# Reading a minibinder's interface with a bacterial Zn-dependent protease

The starting design was a 72-residue helical minibinder that sat across several loops of its target, a bacterial Zn-dependent protease, and reached onto the neighbouring strands and helices.

Target sequence: MADNWSHILALAQEEVRATLDELPSELRERALPLPVVYERVPNEALVADAIEPDTLGLFVGEAFPDGEGGPSPLPPQIILFLENLWDFAEGDEEVYLDEVHVTYIHELGHYLGLNEEELDARGLL

Starting binder: PVKLTDENIELLKKKFENMSKEKLEQYFPYPPDWYIEQLKEAKDYYEKTGDKDYLNRVEQALQHLLEFAKEQ

A model of the two together, with the target as the first chain:
Amino acid sequence: MADNWSHILALAQEEVRATLDELPSELRERALPLPVVYERVPNEALVADAIEPDTLGLFVGEAFPDGEGGPSPLPPQIILFLENLWDFAEGDEEVYLDEVHVTYIHELGHYLGLNEEELDARGLL
Amino acid sequence: PVKLTDENIELLKKKFENMSKEKLEQYFPYPPDWYIEQLKEAKDYYEKTGDKDYLNRVEQALQHLLEFAKEQ
Repeated sequence: MADNWSHILALAQEEVRATLDELPSELRERALPLPVVYERVPNEALVADAIEPDTLGLFVGEAFPDGEGGPSPLPPQIILFLENLWDFAEGDEEVYLDEVHVTYIHELGHYLGLNEEELDARGLL
Repeated sequence: PVKLTDENIELLKKKFENMSKEKLEQYFPYPPDWYIEQLKEAKDYYEKTGDKDYLNRVEQALQHLLEFAKEQ
């Protein structure tokens, strides 16, 4: 059976790019340099650190403005867990792309300091 | 994929030095030296632990930053 990973990865990358293109310019400028990392599911280390195994996305690293560094220095980034997103969508590509968009914006909100109400007011959700 | 090496960290540092202060402040919440130091610490962390998932995350971040800076 062919691995579905390359397909769902390409879809997510295109959706993240499209989402970035839709952002207001001031938000897009902040979002463009923020790395997006694509993984299948949370690994054992994240689960041990209290991340739920079915988590869809995560903002990690040293968050602005808080500077409390942990023992593992990691640049700020968004991680999207694409097999969880695909499982959420139950194989429906339109639902998958919509959830990639929503999850990316939600995690970007953590980076920008915007809550869901503020993101929604901007028409991003 | 971009490898987490001293050469690639220095490449990013040079690209940041070539960007104007206005662009750096426009795109980045932290000063350039902060990013460079984080990558150096991440390299040391990987060398001590061998944590390949961590390395993958850092290398994807480095690649992203280098690609962004290339366009500037």

Binder helix 4 ran along the site. Its D53 and R57 met a polar patch at target E39 and N43, its A61 lay against target P35 and P75, and its H64 and F68 covered the stretch from target L32 to P35. Helix 3, together with binder Y54, lined the target loop from S72 to P76. The end of helix 2 and the following loop rested near target E29, R30, F64 and Y111.

All structures here were computed, and every effect on binding was a prediction drawn from the modelled interface rather than a measurement. Each mutant was built on the best binder so far, which I call the parent, and compared with it.

## Helix 4 and the target's prolines

Here's my read on A to Y at position 61: a predicted loss in affinity. The alanine's methyl group had fitted against target P35 and P75, whereas the tyrosine mutant could not be placed reliably on the target. A phenol ring was probably too large for a spot where the helix came so close to those prolines. The parent stayed.

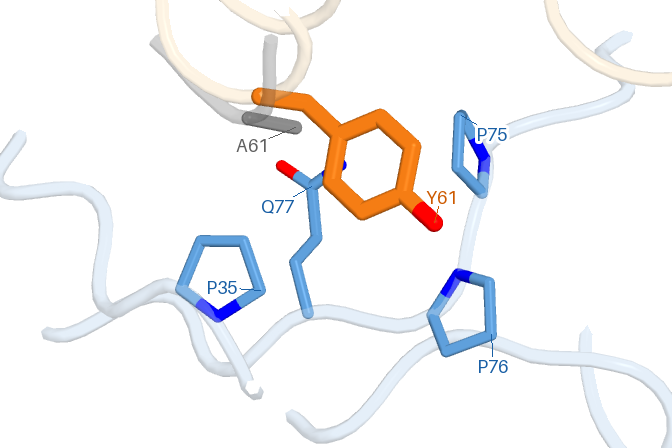
A to Y at binder position 61 near target P35, P75, P76 and Q77, with the old side chain in gray, the new one in orange and target residues in blue. The close-ups each come from a single predicted structure, whose polar contacts are dashed; a bond that most other predictions lack is treated as absent in the text.

The mutant with V to W at position 58 and F to Y at position 68, assessed against the target, showed a large predicted loss in affinity. Binder V58 had only grazed target L74 and P75, while F68 had rested on target L32 and P33. No dependable binding arrangement emerged. Either tryptophan's bulk or a hydroxyl beside a nonpolar patch could have been responsible, and neither change was kept.

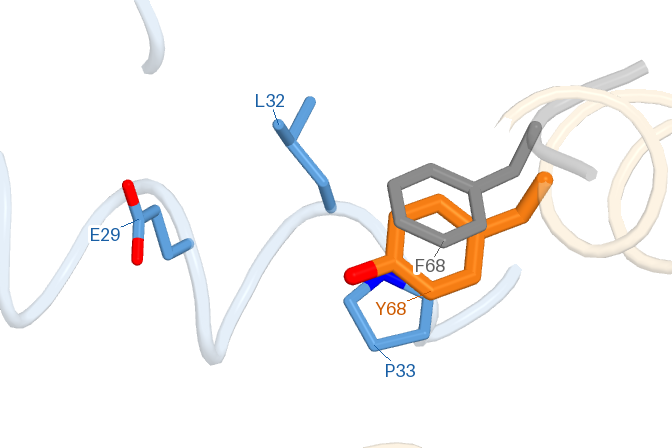
F to Y at binder position 68, beside target E29, L32 and P33.

Introduced into the binder, F to V at position 68 gave a severely compromised predicted affinity. With the ring that had covered target L32 and P33 gone, the binder's placement became uncertain. Valine is hydrophobic too, but it was probably too short to reach that surface, and it is less comfortable in a helix.

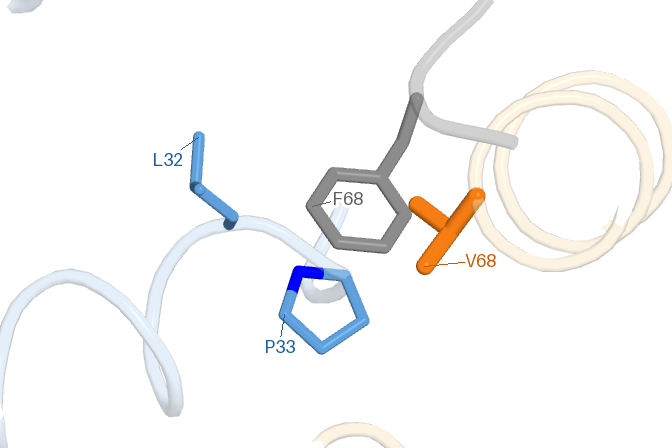
F to V at binder position 68, with target L32 and P33.

My read on H to L at position 64 was a large drop in computed affinity. The histidine had hydrogen-bonded to the backbone of target L32 and L34 while lying against P33, L34 and P35. The mutant yielded no trustworthy complex. Leucine's side chain cannot form hydrogen bonds, so it may have left the target's backbone groups covered but without a partner. The starting design remained the parent.

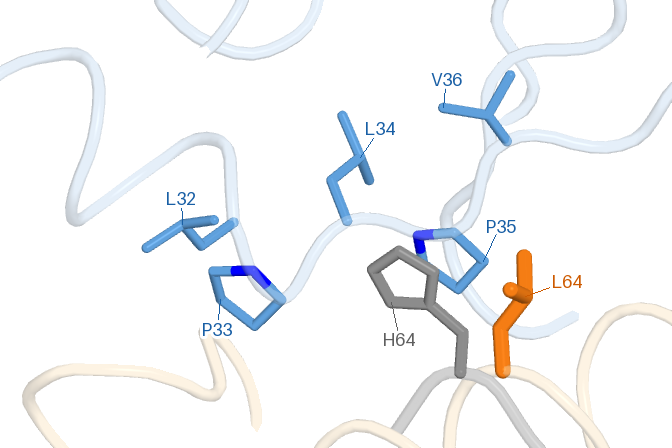
H to L at binder position 64, along target L32 through V36.

## Helix 3 and the two ends of helix 4

Set against the target, the mutant with Q to V at position 38 showed a large predicted gain in affinity. The glutamine had merely brushed target E62, P73 and L74, but valine nestled against P73, L74 and P75. A compact nonpolar group plausibly suited this proline and leucine surface better than a flexible amide, which is costly to remove from water. Binder E25 also picked up a backbone hydrogen bond to target R30. This mutant became the parent.

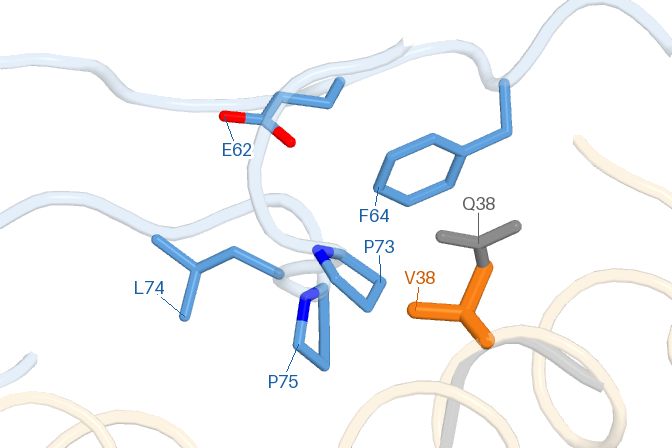
Q to V at binder position 38, among target E62, F64, P73, L74 and P75.

Placed in that parent, F to L at position 68 sharply reduced the modelled affinity. Leucine still reached target P33 but no longer L32. Farther away, binder E25 and F28 lost their backbone hydrogen bonds to target R30, and new bonds to target N43 and Q77 apparently did not compensate. The broad ring may have helped to seat this whole side of the binder.

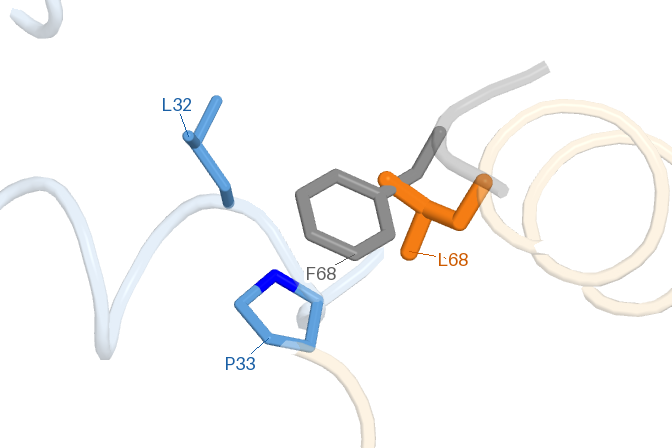
F to L at binder position 68, next to target L32 and P33.

Here's my read on Y to F at position 45: no real difference in predicted affinity. Tyrosine had touched target S72 and P73, and phenylalanine retained P73. Binder V58 also slipped off target P75, which it contacted in the parent. The hydroxyl seemed to contribute little, and the parent kept Y45.

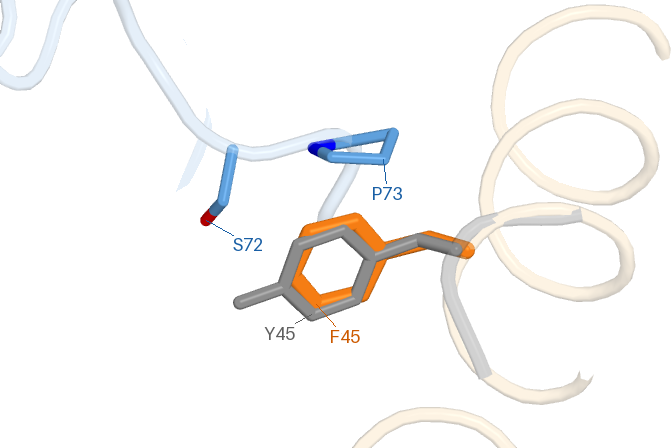
Y to F at binder position 45, beside target S72 and P73.

The mutant with N to R at position 56, evaluated against the target, lost predicted affinity. Asparagine had hardly reached target E39, whereas arginine lay against it and formed a salt bridge, so the contacts did not explain the result. One possibility is that binder R57 already paired with that glutamate, leaving little benefit from another positive charge next door.

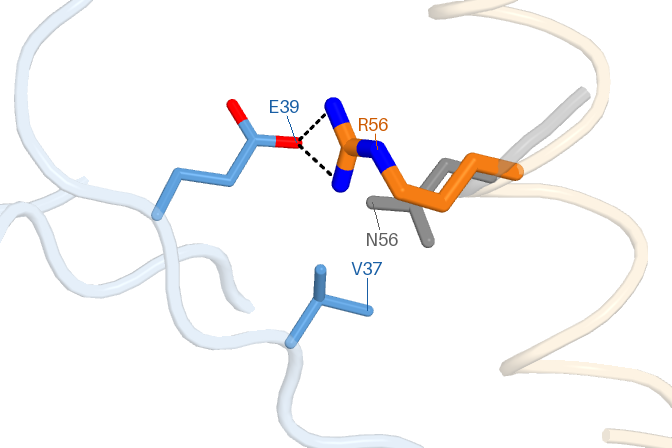
N to R at binder position 56, near target V37 and E39.

Introduced together, A to K at position 42 and H to Y at position 64 left the expected affinity far lower. Binder A42 had made only glancing contact with target P73, H64 had bonded to the target backbone, and the mutant found no convincing seat. I suspected position 64, since tyrosine is longer than histidine and puts its polar group elsewhere, but the lysine was never tested separately.

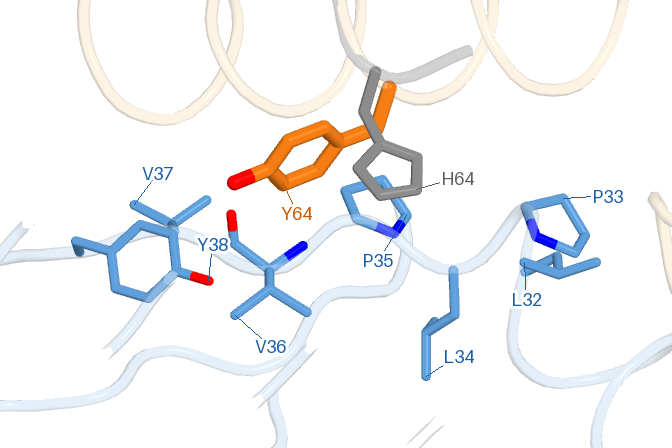
H to Y at binder position 64, laid onto the parent's pose beside target L32 through Y38.

## The middle of helix 4

My read on A to Q at position 61 was a large predicted loss in affinity. Alanine's close fit against target P35 and P75 gave way to a complex that could not be modelled with confidence. As with tyrosine, crowding was a likely cause, and glutamine also brought a polar amide to a nonpolar spot.

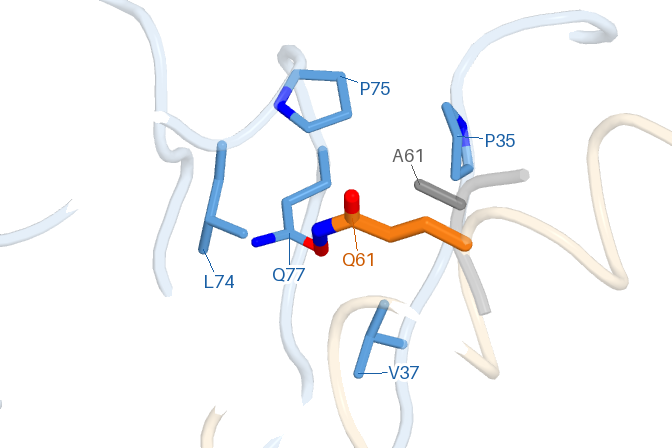
A to Q at binder position 61, among target P35, V37, L74, P75 and Q77.

Judged against the target, the mutant with R to Y at position 57 suffered a steep fall in computed affinity. Arginine had stretched across target E39, L46 and I79, forming a salt bridge with E39 and a hydrogen bond to N43. Tyrosine kept the N43 bond and touched target V37, E39 and I79, but gave up L46 and the charge pairing. Binder D53 also lost its bond to target N43. Filling the space apparently did not replace arginine's charge and reach, so the V38 parent stood.

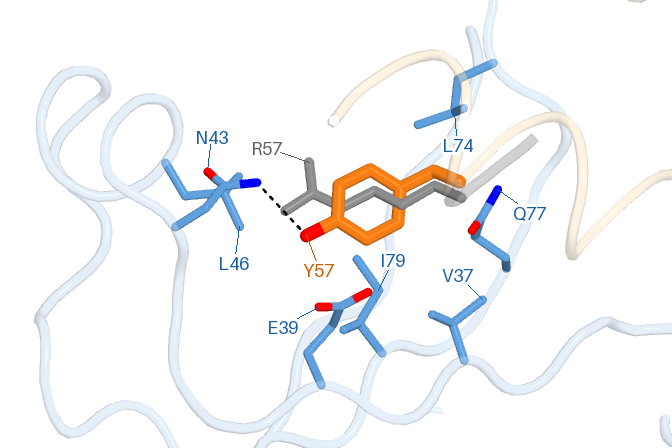
R to Y at binder position 57, with target V37, E39, N43, L46 and I79.

## Helix 2 and its neighbouring helices

Built into the binder, Q to K at position 26 and F to L at position 68 greatly weakened predicted binding. Lysine replaced glutamine's hydrogen bond to target E29 with a salt bridge, and this time leucine touched both target L32 and P33. Even so, the backbone bonds from binder E25 and F28 to target R30 disappeared again. The leucine had been very costly alone, so it could account for this result without any harm from the lysine.

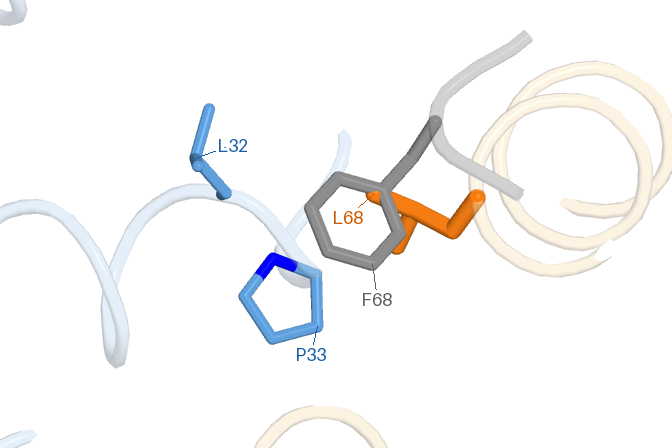
F to L at binder position 68, shown with target L32 and P33.

Here's my read on Y to W at position 27 with V to I at position 38: a loss in modelled affinity. Tryptophan stayed on target E29 but let go of P33, while isoleucine met target P73, L74 and P75 just as valine had. Elsewhere, binder Q60 gained a bond to the backbone of target Y38, and binder V58 left target P75. The larger side chains may have nudged the fit, though I could not assign the loss to either.

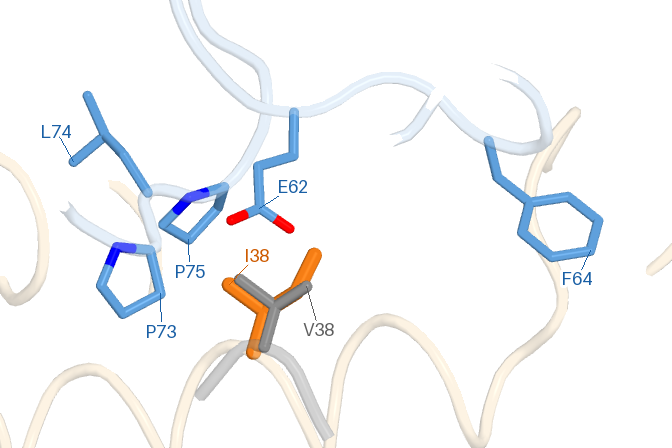
V to I at binder position 38, near target E62, F64, P73, L74 and P75.

The mutant with K to E at position 48 and E to A at position 71, assessed against the target, showed essentially unchanged predicted affinity. Neither position held a lasting contact with the target before or after, which probably explained why their charges mattered so little. The parent was retained.

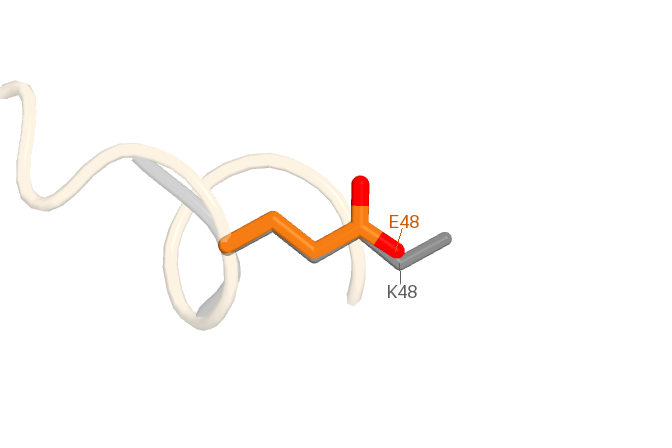
K to E at binder position 48, with no target residue close enough to be drawn.

## Along the binding face of helix 4

Introduced into the binder, Y to N at position 54 and R to V at position 57 compromised the predicted affinity. Tyrosine had lain along target S72, P73 and L74 and bonded to the P73 backbone, whereas asparagine bonded to target N43 instead. Valine touched target V37 and E39 but could offer no salt bridge. The backbone bonds to target R30 also went. Both shorter side chains surrendered contacts, so either could have contributed.

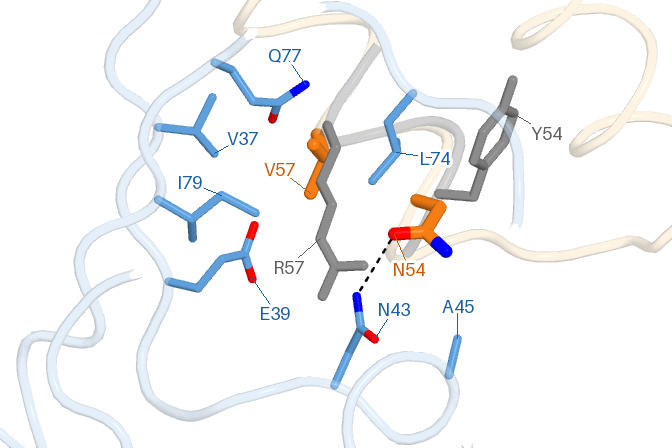
R to V at binder position 57 and Y to N at position 54, near target V37, E39, N43, L74 and I79.

My read on H to L at position 64, now in the V38 parent, was again a large predicted loss. Histidine's bonds to the backbone of target L32 and L34 were no longer possible, and no reliable arrangement was found. Better packing on helix 3 apparently could not make up for them.

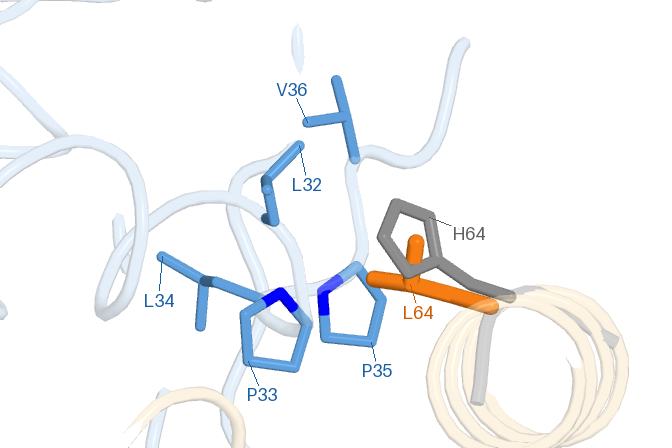
H to L at binder position 64, overlaid on the parent's pose along target L32 through V36.

Set against the target, the mutant with A to P at position 61 showed lower computed affinity. Proline preserved the contacts with target P35 and P75 and added Q77, but binder F28 lost its bond to target R30 and binder Y45 came off target P73. Proline was seemingly compact enough to fit, but it lacks a backbone NH and may have distorted the helix. Alanine stayed.

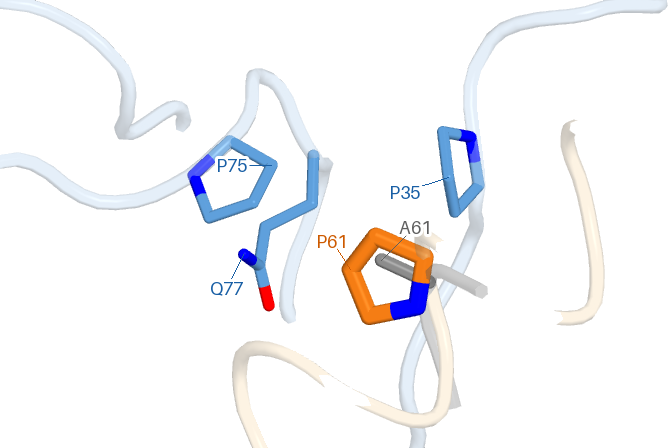
A to P at binder position 61, beside target P35, P75 and Q77.

## From helix 2 through the loop into helix 3

Placed in the binder, Y to E at position 27 cut the predicted affinity sharply. The ring had leaned on target E29 and P33, whereas glutamate only skimmed E29, R30 and P33. Its binder neighbours E25 and F28 lost their backbone bonds to target R30 as well. Reduced packing and repulsion from target E29 were both plausible causes.

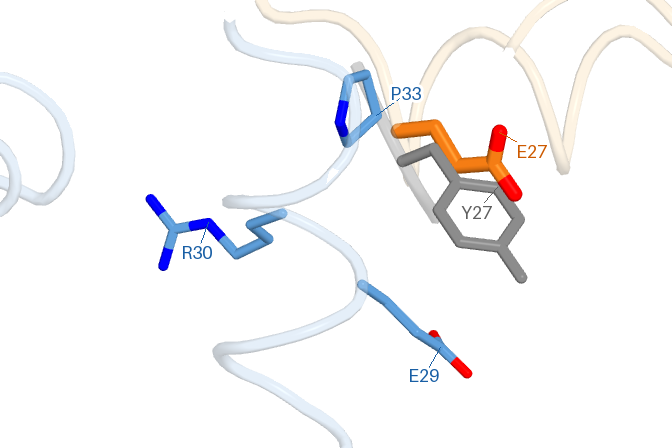
Y to E at binder position 27, with target E29, R30 and P33.

Here's my read on P to I at position 29 with W to Y at position 34: a predicted gain in affinity. In the parent, binder P29 had touched target R30 and Y111. Isoleucine kept both, reached target L112 and made a backbone hydrogen bond to Y111, perhaps because replacing proline freed an NH. At position 34, tyrosine gave up tryptophan's contact with target E62, held on to A63 and P76, and bonded to the backbone of target G61. Binder Y30 and Y35 also settled against target E62 and P76, respectively. Neither change was tested alone, so the credit belonged to the pair, and both were kept.

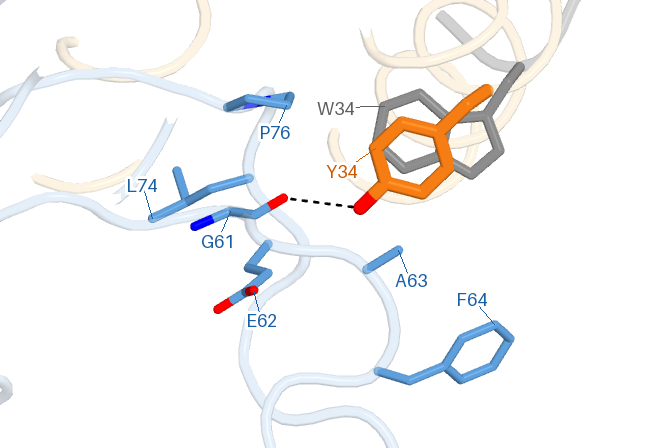
W to Y at binder position 34, among target G61, E62, A63, F64, L74 and P76.

## The interface as a whole

The best design carried Q to V at position 38, P to I at position 29 and W to Y at position 34. It was predicted to bind far better than the start, with a confidently modelled interface.

Best binder: PVKLTDENIELLKKKFENMSKEKLEQYFIYPPDYYIEVLKEAKDYYEKTGDKDYLNRVEQALQHLLEFAKEQ

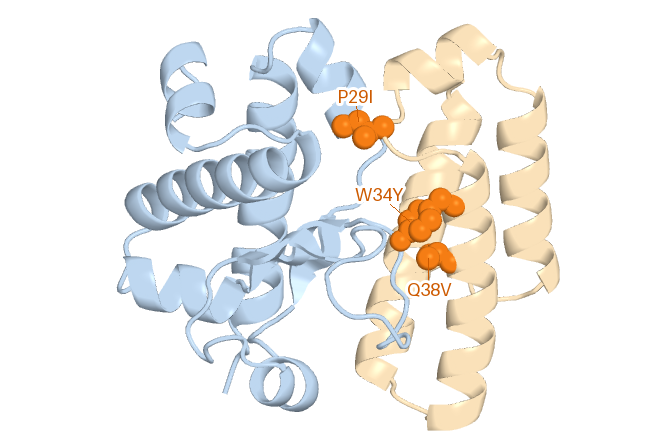
The whole final complex, with the target in pale blue, the binder in pale orange and the side chains that differ from the start as orange spheres.

On binder helix 4, the predictions favored arginine at 57 to pair with target E39, a small alanine at 61 against target P35 and P75, histidine at 64 to bond with the target backbone, and phenylalanine at 68 over target L32 and P33. Tyrosine at 54 also looked useful, though it was only changed as part of a pair.

Elsewhere on the binder, they favored a compact hydrophobic valine at 38 against target P73 to P75, tyrosine at 27 beside target E29, and the combination of isoleucine at 29 and tyrosine at 34. The hydroxyl at 45 and the charges at 48 and 71 seemed to matter little.

They disfavored bulk or proline at 61, smaller aliphatic groups at 68, replacement of R57 or H64, an acid at 27 and an extra arginine at 56. In these models, the target was best served by close nonpolar packing on its proline-rich loops, supported by well-placed hydrogen bonds to its backbone.